The target, a GIY-YIG nuclease family protein from an unclassified Mesorhizobium (possibly one domain of it), had the sequence: MRFYEYVYFIKPVGMDGPVKIGCTIDVQKRLRELEKSSPMQLEVAAFVRGGLGLERKLHAYFQASHSHGEWFHRSIALAHLIEKLRNGVAISDAIDLSGVKILRSGVLAASVRELRPDLFEVA

The starting binder was a 125-residue nanobody: QVQLQESGGGLVQAGGSLRLSCAASGGTISDYDMGWFRQAPGKEREFVAASNWILRSTYYADSVRGRFTISRDNAKNTVYLEMNSLKPEDTAVYYCAAARMFDPSNPSPDEVDFWGQGTQVTVSS

This is the structural model for those sequences.
């Protein structure tokens, strides 16, 4: 039995955001779980193979547009990433996470925000 | 447990067309990403096409884009691959595949939960 983890981007149907960025082994099951506690229907906007490390880097990258929990406001950068992933662009080509630093304790560095603040404005 | 059975393979001249079918039993395909892989003699199994249920999209290997079309009919529990403008390099055993999900950027045989037994497609020059 082989498991892959996926990073997913889930949002309310008919809205551009907010977007939940999470990690799971089964995106379909996770969507159904989230809908049970949501007042709105949800849909998967994109997903890509990747684990907790990728999820943490994406959370750090988009921290400026963070709302609460794992939910993020739709920024220009987040919208571009989702569109590329929906079109099958590999994660390494769709976004440059090389400047994101994840500390051993899980404390995130803000260096990407300092370099490109324009990417974190709400679209 | 889902069981997959391909049909529709055969011998065809270059430039011709074939339609493969994949009938599922023992479960419904409505909750699966469905796809087609192929394996030529001496080569590894390679991705051909996928129908991603959760994203409601289809995607194709570069080598078949524009020539092949994947579709599904959940009511008939069946997936199809329409192959047009066939070339000798399309010669292979074609396998139907079901996965909880395929990564659109790099669909992998390792993501597959259930395989069909395969159907031979031979394209003569």
């Amino acid at each position: 039995m082989r498991f892959y983890e996926y990073v997913y981007f889930i949002k309310p149907v008919g809205m551009d955001g907010p977007v939940k960025i999470g990690c799971t082994i089964d995106v379909q099951k996770r969507l159904r779980e989230l809908e049970k506690s949501s007042p709105m229907q949800l849909e998967v906007a994109a997903f890509v193979r990747g684990g907790l490390g990728l999820e943490r880097k994406l959370h750090a990258y988009f921290q400026a547009s963070h709302s609460h929990g794992e939910w993020f406001h739709r920024s220009i950068a987040l919208a571009h990433l989702i569109e590329k992933l929906r079109n099958g662009v590999a994660i390494s080509d769709a976004i440059d996470l090389s400047g994101v630093k994840i500390l051993r304790s899980g404390v995130l560095a803000a260096s990407v925000r300092e370099l490109r603040p324009d990417l974190f404005e709400v679209a | 447990q889902v069981q997959l059975q391909e049909s529709g393979g055969g011998l065809v001249q270059a430039g011709g067309s074939l339609r493969l079918s994949c009938a599922a039993s023992g479960g419904t395909i409505s909750d699966y990403d469905m796809g087609w892989f192929r394996q030529a003699p001496g080569k590894e199994r390679e991705f051909v096409a996928a129908s991603n249920w959760i994203l409601r999209s289809t995607y194709y290997a570069d080598s078949v884009r524009g020539r092949f079309t994947i579709s599904r009919d959940n009511a008939k529990n069946t997936v199809y691959l329409e192959m047009n403008s066939l070339k000798p390099e399309d010669t292979a055993v074609y396998y139907c595949a079901a996965a909880r999900m395929f990564d659109p950027s790099n669909p992998s045989p390792d993501e597959v939960d259930f395989w069909g037994q395969g159907t031979q497609v031979t394209v003569s020059s």

The site centred on target strand residues Tyr6 and Glu43 to Arg49, including the aromatic Phe47. Around them lay the target's N-terminal loop, its Ile25 to Gln28 segment and its Leu85 to Ala90 segment. The nanobody engaged this surface mainly through its CDR2 and CDR3 loops.

All structures and binding outcomes described here were computed predictions, and none was measured experimentally. Each trial made substitutions in the best binder so far, termed the parent. Numbering is sequential along each chain and follows no antibody scheme.

## Trial 1: Four CDR3 positions

The first variant was p.Phe102His/p.Asp103Asn/p.Pro104Leu/p.Ser108Asp. In the parent, Pro104 rested on target Phe47, which Phe102 grazed, while Asp103 hydrogen-bonded to the backbone of target Arg49, which Ser108 grazed. The variant looked like a worse binder in the prediction and was dropped. It could not be placed reliably, so its contacts offered no explanation.

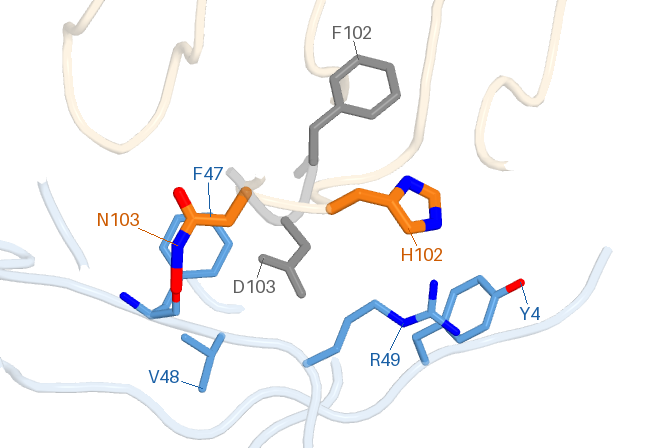
Binder p.Asp103Asn/p.Phe102His, with old side chains gray and new ones orange, beside target Phe47 and Arg49 in blue. The close-ups each come from a single predicted structure, whose polar contacts are dashed; some don't hold up in repeat predictions, and the text doesn't count them.

## Trial 2: Positions 57 and 106

In p.Ser57Lys/p.Asn106Asp, the outgoing CDR2 serine had no stable partner, and the CDR3 asparagine made a backbone hydrogen bond to target Arg49. This variant was predicted to associate more readily and became the parent. Lys57 lay against target Arg86, while Asp106 kept the backbone bond and added a salt bridge to target Arg49. Either the added packing or the charge pairing could have helped.

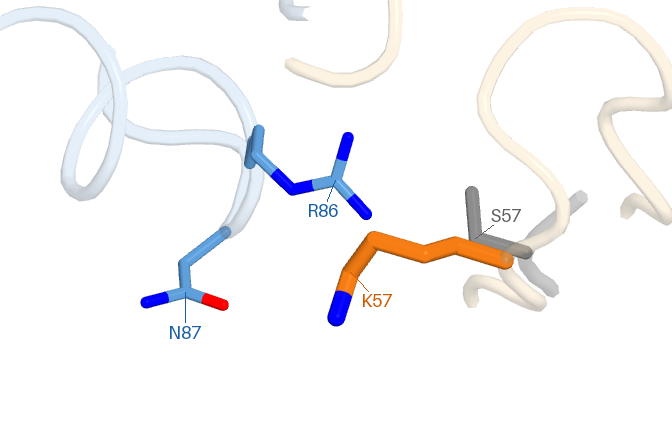
Binder p.Ser57Lys beside target Arg86 and Asn87.

## Trial 3: Positions 101 and 105

The CDR3 pair p.Met101Asn/p.Ser105Ala replaced a methionine lying among target Tyr6, Asp26, Val27 and Phe47, and a serine against target Gly88 and Ala90. The result was a computed gain in affinity, and both substitutions were kept. Ala105 preserved the serine's contacts, and Asn101 retained a backbone hydrogen bond to target Tyr6 but no longer reached target Asp26. Binder Trp53 and Arg100 also lost interactions, so the contacts did not readily explain the gain.

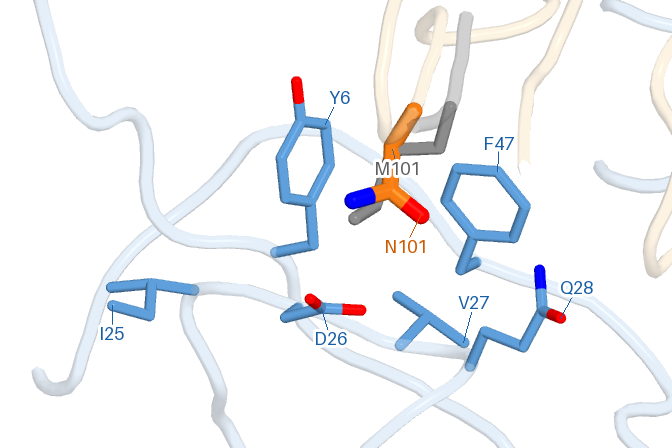
Binder p.Met101Asn among target Tyr6, Asp26, Val27 and Phe47.

## Trial 4: Hydrophobic residues in CDR3

Next came p.Asn101Phe/p.Ala105Leu/p.Asp106Trp/p.Asp110Val. Asn101 and Ala105 held the contacts just described, Asp106 paired with target Arg49, and Asp110 leaned on target Tyr4. As modelled, the variant looked like a far worse binder, and the parent stood. No dependable binding geometry emerged. Crowding by larger side chains and the removal of two acids near target arginines were both plausible causes.

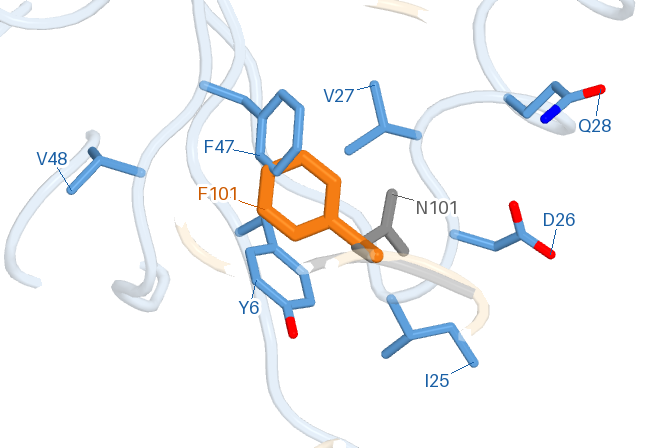
Binder p.Asn101Phe, superimposed on the parent's pose, near target Tyr6, Val27 and Phe47.

## Trial 5: Positions 54 and 106

The substitutions p.Ile54Val/p.Asp106Asn shortened a CDR2 residue touching target Gln28, Leu31, Val44 and Phe47, and reverted the acid paired with target Arg49. The variant was expected to associate more readily and replaced the parent. Val54 kept all those neighbours except target Leu31, whereas Asn106 and Asp103 lost their bonds to target Arg49. Since Asp106 had featured in an earlier gain, a better fit of valine was a possible, though unisolated, explanation.

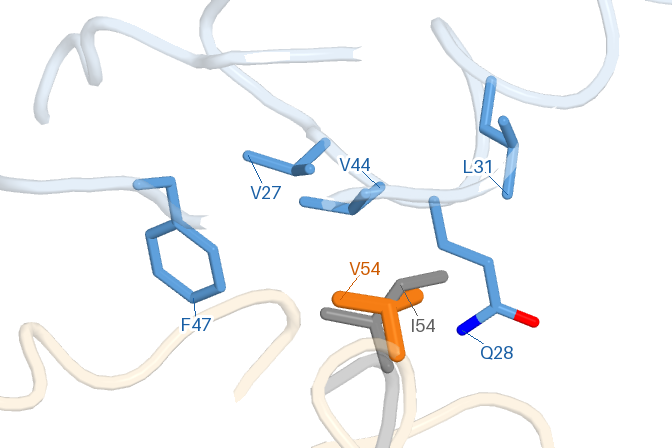
Binder p.Ile54Val beside target Gln28, Leu31, Val44 and Phe47.

## Trial 6: CDR2 and CDR3 together

Before p.Val54Ile/p.Lys57Arg/p.Asn101Gln/p.Ala105Pro, Val54 touched target Gln28, Val44 and Phe47, and Lys57 met target Arg86 and Asn87. Asn101 hydrogen-bonded to target Tyr6 and Val27, and Ala105 sat against target Ala90. A large loss in affinity was predicted, and nothing was retained. The binder's placement was uncertain. Ile54 had been accommodated earlier, which cast more suspicion on the other changes, including a proline that might have constrained CDR3.

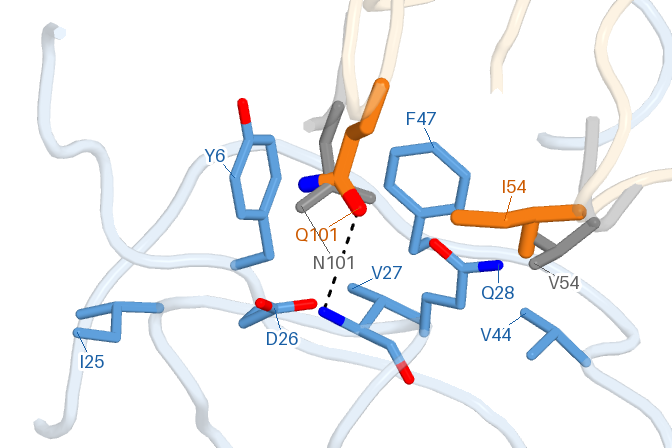
Binder p.Asn101Gln/p.Val54Ile near target Tyr6, Val27, Val44 and Phe47.

## Trial 7: All three loops

The set p.Asp31Ala/p.Asn52Arg/p.Leu55Val/p.Arg100Ile spanned the three CDRs. Asp31 made a backbone hydrogen bond to target Gln28, Asn52 touched target Phe47, Leu55 covered target Val44, Ala46 and Phe47, and Arg100 met target Phe3 and Asp26. The modelled variant looked like a far worse binder and was discarded. Without a trustworthy complex the cause remained open, although a bulky charge at 52 and a shorter residue at 55 might have disturbed packing around target Phe47.

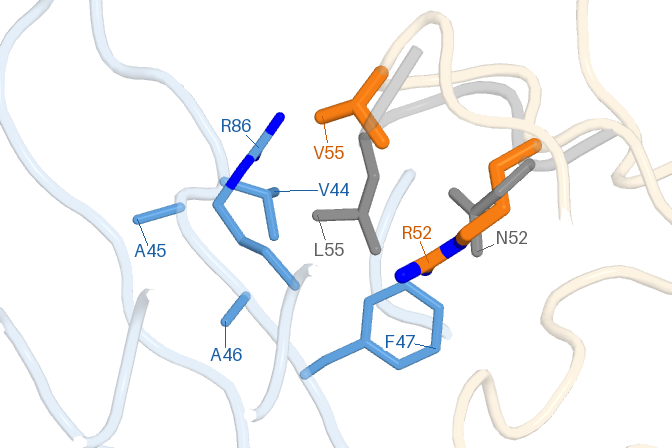
Binder p.Leu55Val/p.Asn52Arg, overlaid on the parent's pose, beside target Val44, Ala46 and Phe47.

## Trial 8: Positions 102 and 110

In CDR3, p.Phe102Trp/p.Asp110Arg replaced a ring that skimmed target Phe47 and an acid hydrogen-bonded to target Tyr4. The variant was predicted to associate far less readily and was not kept. Trp102 remained peripheral, Arg110 touched target Tyr4 without the hydrogen bond, and Pro104 lost contact with target Phe47. Placing a positive charge near target Arg2 probably contributed.

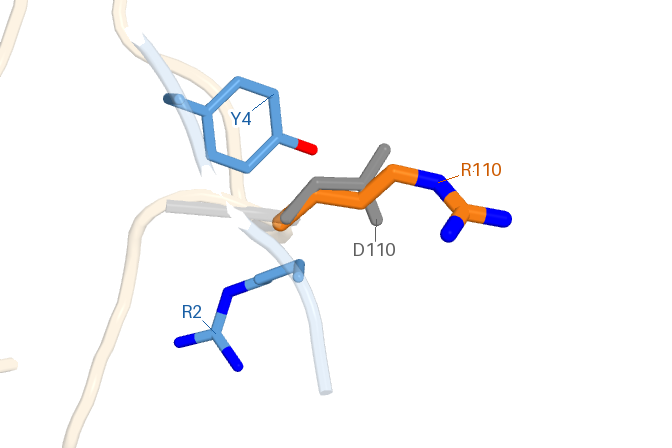
Binder p.Asp110Arg beside target Arg2 and Tyr4.

## Trial 9: Positions 54, 104, 108 and 111

The variant p.Val54Ile/p.Pro104Val/p.Ser108Ala/p.Glu111Asp altered two neighbours of target Phe47, Val54 and Pro104. Ser108 had brushed target Arg49, and Glu111 had lain on target Tyr4 while hydrogen-bonding to target Tyr6. The computed loss in affinity was large, leaving the parent in place. No clear binding mode was found. Removing proline may have loosened CDR3, and the shorter acid may have fallen short of target Tyr6.

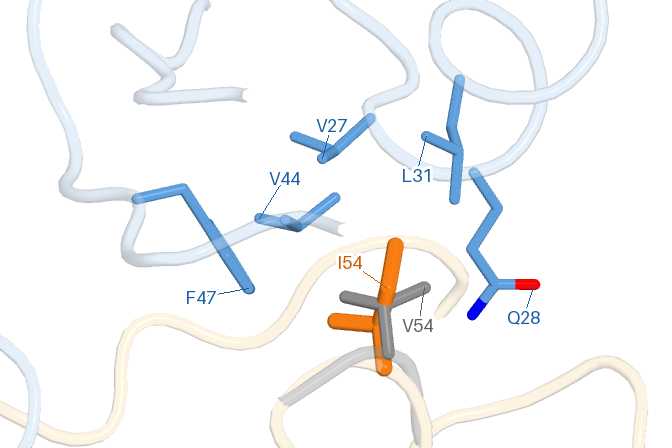
Binder p.Val54Ile among target Gln28, Leu31, Val44 and Phe47.

## Trial 10: The interface margin

With p.Asp33Thr/p.Phe102Val/p.Ser108Thr/p.Asp113Arg, the changes fell on peripheral CDR1 and CDR3 residues. Asp33 and Phe102 had grazed target Phe47, Ser108 had grazed target Arg49, and Asp113 had no consistent partner. In the prediction this looked like a worse binder, and it was set aside. Thr108 reached target Tyr4 and Arg113 reached target Met1, but Pro104 left target Phe47. The new peripheral contacts may have come at the expense of central packing.

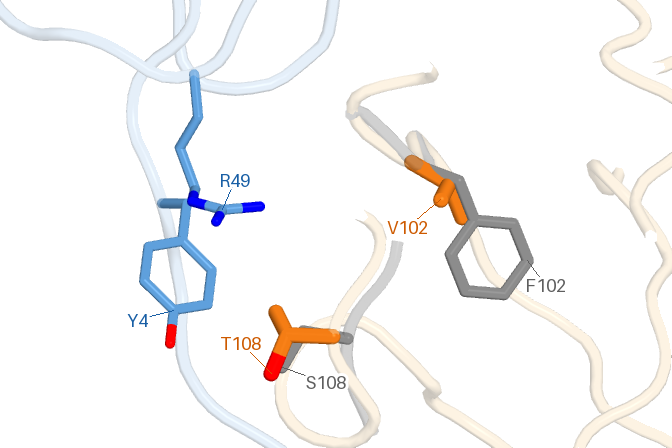
Binder p.Ser108Thr/p.Phe102Val with target Tyr4 and Arg49.

## Trial 11: Positions 101 and 111

The pair p.Asn101Gln/p.Glu111Tyr enlarged two CDR3 residues that both hydrogen-bonded to target Tyr6. The variant was expected to associate far less readily, and the parent was retained. Gln101 added contacts with target Ile25 and Asp26, while Tyr111 lay against target Tyr4 and Tyr6 and hydrogen-bonded to target Arg49 instead. Arg100 and Asp110 lost packing against the target's N-terminal loop. The extra bulk may have displaced these neighbours, and losing an acid near target Arg49 may also have mattered.

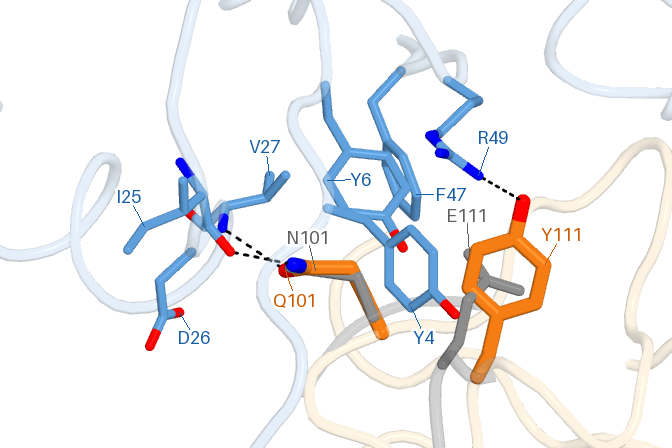
Binder p.Asn101Gln/p.Glu111Tyr near target Tyr4, Tyr6, Val27 and Arg49.

## Trial 12: Positions 52, 53, 106 and 110

Before p.Asn52Ile/p.Trp53Ile/p.Asn106Asp/p.Asp110Glu, Asn52 rested on target Phe47 and Asp110 hydrogen-bonded to target Tyr4. Trp53 and Asn106 made only glancing contact with target Gln28 and Arg49, respectively. A gain in affinity was predicted, and all four substitutions were carried forward.

Asp106 regained its bonds to target Arg49, and the longer Glu110 formed a salt bridge with target Arg2. Ile52 offered target Phe47 a nonpolar surface, Ile53 stayed marginal, and binder Tyr59 settled against target Arg86. Improved charge pairing and hydrophobic packing were both likely contributors, but could not be separated.

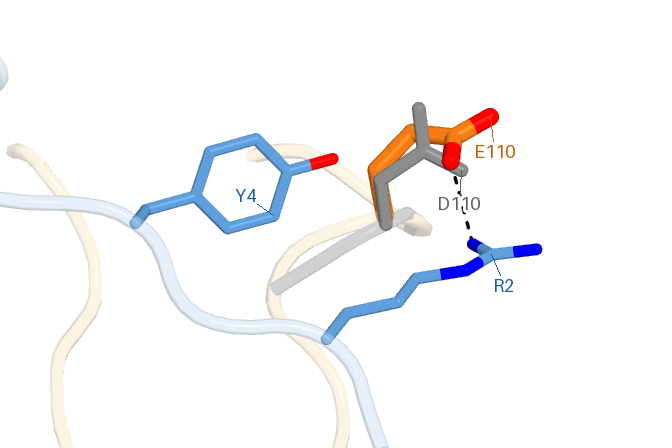
Binder p.Asp110Glu beside target Arg2 and Tyr4.

## Trial 13: Four charged residues

In p.Asp31Asn/p.Arg56Lys/p.Glu110Lys/p.Glu111Leu, the outgoing glutamates formed salt bridges with target Arg2 and Arg49, respectively. Asp31 bonded through its backbone to target Gln28, and Arg56 skimmed target Glu43. The computed variant looked like a far worse binder and was dropped. Both bridges and the bond from position 31 disappeared, Lys56 found no lasting partner, and Asp103 also lost its bridge to target Arg49. This suggested that the target's basic patch favored an acidic CDR3.

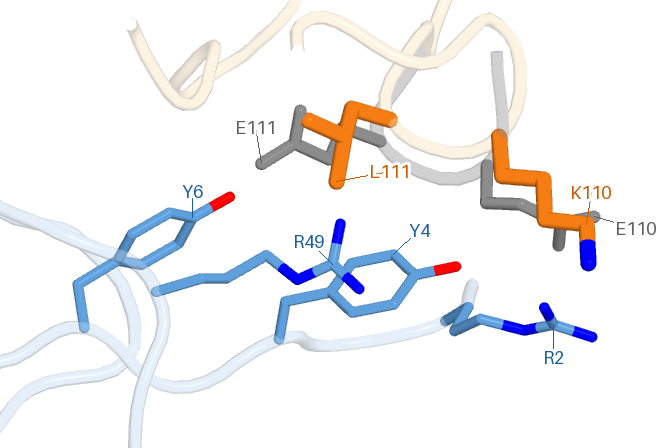
Binder p.Glu111Leu/p.Glu110Lys near target Arg2, Tyr4, Tyr6 and Arg49.

## Trial 14: Positions 31 and 55

The substitutions p.Asp31Leu/p.Leu55Ala changed the CDR1 residue bonded to target Gln28 and the CDR2 leucine covering target Val44, Ala46 and Phe47. The variant was predicted to associate far less readily and was not adopted. Its orientation on the target was unresolved. Alanine was probably too small to cover the hydrophobic strand, although the loss of Asp31 could also have been responsible.

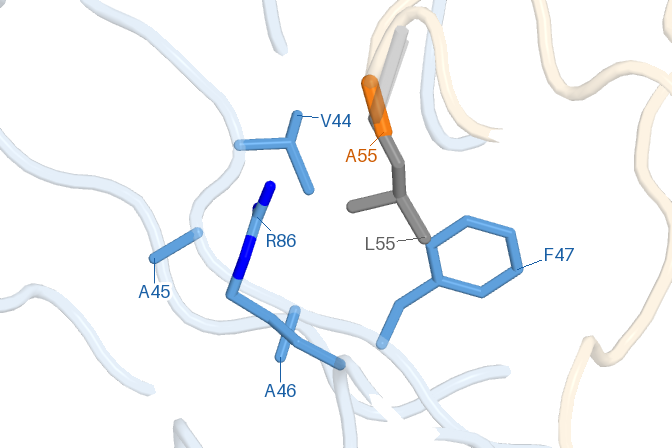
Binder p.Leu55Ala, superimposed on the parent's pose, beside target Val44, Ala46 and Phe47.

## Trial 15: Positions 31 and 59

The pair p.Asp31His/p.Tyr59Trp again altered the partner of target Gln28, together with a CDR2 tyrosine that lay against target Arg86 and hydrogen-bonded to its backbone. The outcome was a large computed loss in affinity, so the parent stayed. His31 kept its backbone bond, but Trp59 only brushed target Arg86, Asn87 and Gly88, and Asp103 lost its bridge to target Arg49. Tryptophan, larger and lacking a hydroxyl, apparently could not reproduce the tyrosine's fit, though the charge at 31 may have mattered too.

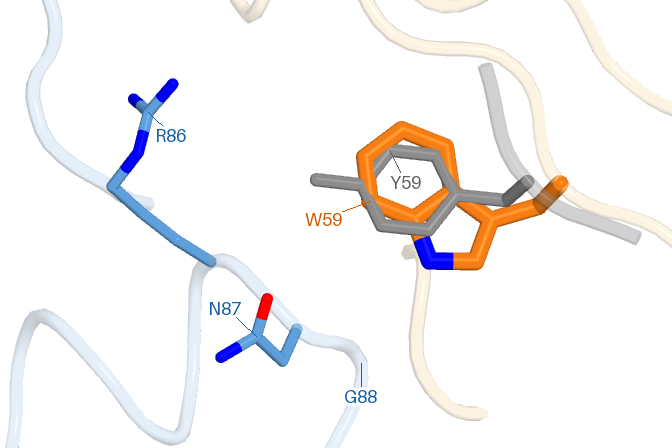
Binder p.Tyr59Trp beside target Arg86, Asn87 and Gly88.

## Trial 16: Aromatic residues in CDR3

Before p.Asp103Tyr/p.Ser108Phe, Asp103 touched target Val48 and held target Arg49 by a salt bridge and a hydrogen bond, while Ser108 scarcely reached that arginine. As modelled, the variant looked like a worse binder and was discarded. Both rings lay against target Arg49, and Phe108 also met target Tyr4, but the salt bridges from positions 103 and 106 were gone. Aromatic packing seemed a poor replacement for charge pairing here.

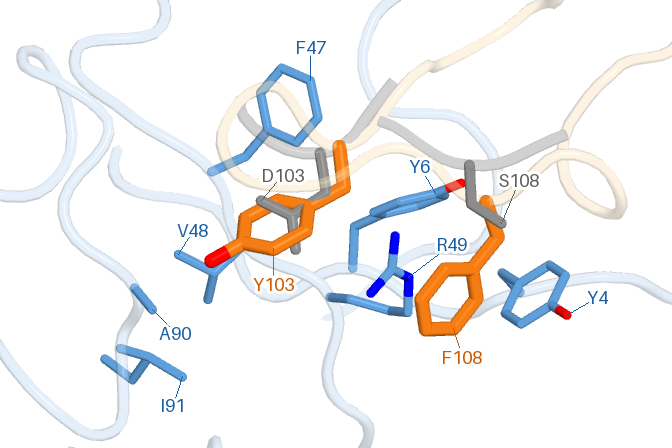
Binder p.Asp103Tyr/p.Ser108Phe near target Tyr4, Val48 and Arg49.

## Trial 17: Aliphatic residues at 101 and 105

The variant p.Asn101Ile/p.Ala105Leu replaced the asparagine bonded to target Tyr6 and the backbone of target Val27, and the alanine against target Gly88 and Ala90. It was expected to associate far less readily and was not kept. The packing partners were unchanged, but Ile101 made neither hydrogen bond, and Asp103 and Asp106 lost hydrogen bonds to target Arg49. Lost polarity or added bulk may have shifted the loop.

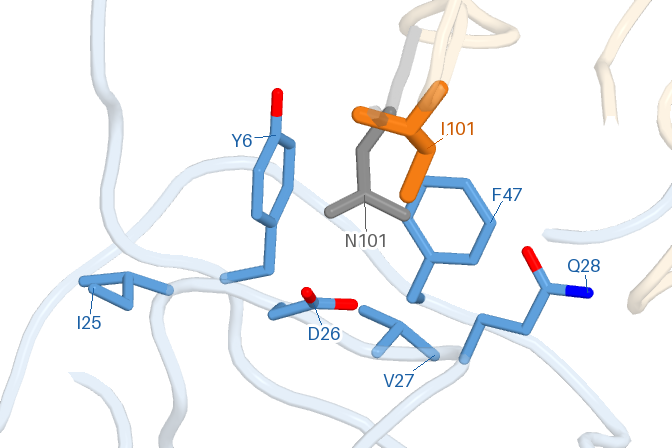
Binder p.Asn101Ile among target Tyr6, Val27 and Phe47.

## Trial 18: Positions 55 and 101

The exchange p.Leu55Asn/p.Asn101Leu swapped the leucine on target Val44, Ala46 and Phe47 with the asparagine bonded to target Tyr6 and Val27. A large loss in affinity was predicted, and the parent remained. Asn55 retained only target Phe47, Leu101 formed neither hydrogen bond, and Asp103 lost its bonds to target Arg49. Each position had probably received the chemistry better suited to the other.

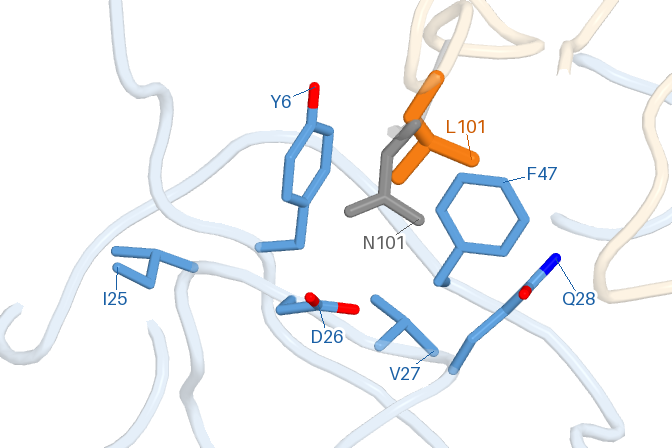
Binder p.Asn101Leu among target Tyr6, Val27 and Phe47.

## The resulting design and the target's preferences

The best design, predicted to bind far better than the starting nanobody, was that of trial 12: QVQLQESGGGLVQAGGSLRLSCAASGGTISDYDMGWFRQAPGKEREFVAASIIVLRKTYYADSVRGRFTISRDNAKNTVYLEMNSLKPEDTAVYYCAAARNFDPADPSPEEVDFWGQGTQVTVSS

It differed from the start by p.Asn52Ile/p.Trp53Ile/p.Ile54Val/p.Ser57Lys/p.Met101Asn/p.Ser105Ala/p.Asn106Asp/p.Asp110Glu, and its interface was modelled with confidence.

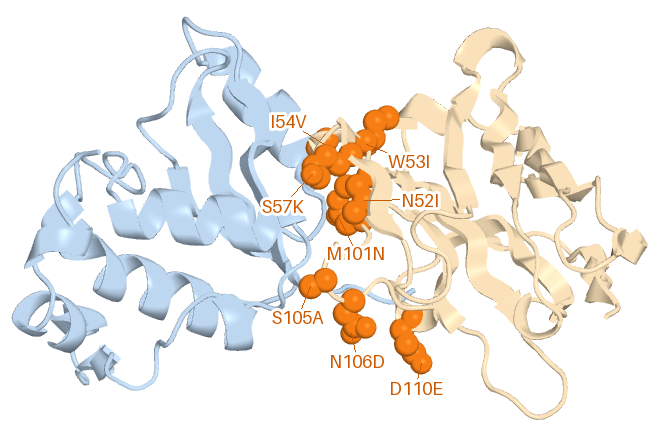
The whole final complex, with the target pale blue, the binder pale orange and side chains that differ from the start as orange spheres.

Because no substitution was tested alone, preferences at single positions remained inferences. The predictions favored nonpolar cover for target Val44, Ala46 and Phe47, supplied by binder Ile52, Val54, Leu55 and Pro104. They also favored acids at binder positions 103, 110 and 111, facing target Arg2 and Arg49, with glutamate providing reach at the latter two. An acid at 106 suited this patch but appeared dispensable. The preferred binder further had a compact, hydrogen-bonding asparagine at 101, a small residue at 105, Lys57 and Tyr59 against target Arg86, and Asp31 beside target Gln28.

The predictions argued against shortening Leu55 or making it polar, enlarging positions 101 or 105, replacing Pro104, and exchanging the CDR3 acids for basic or hydrophobic residues, even where the replacements made new contacts.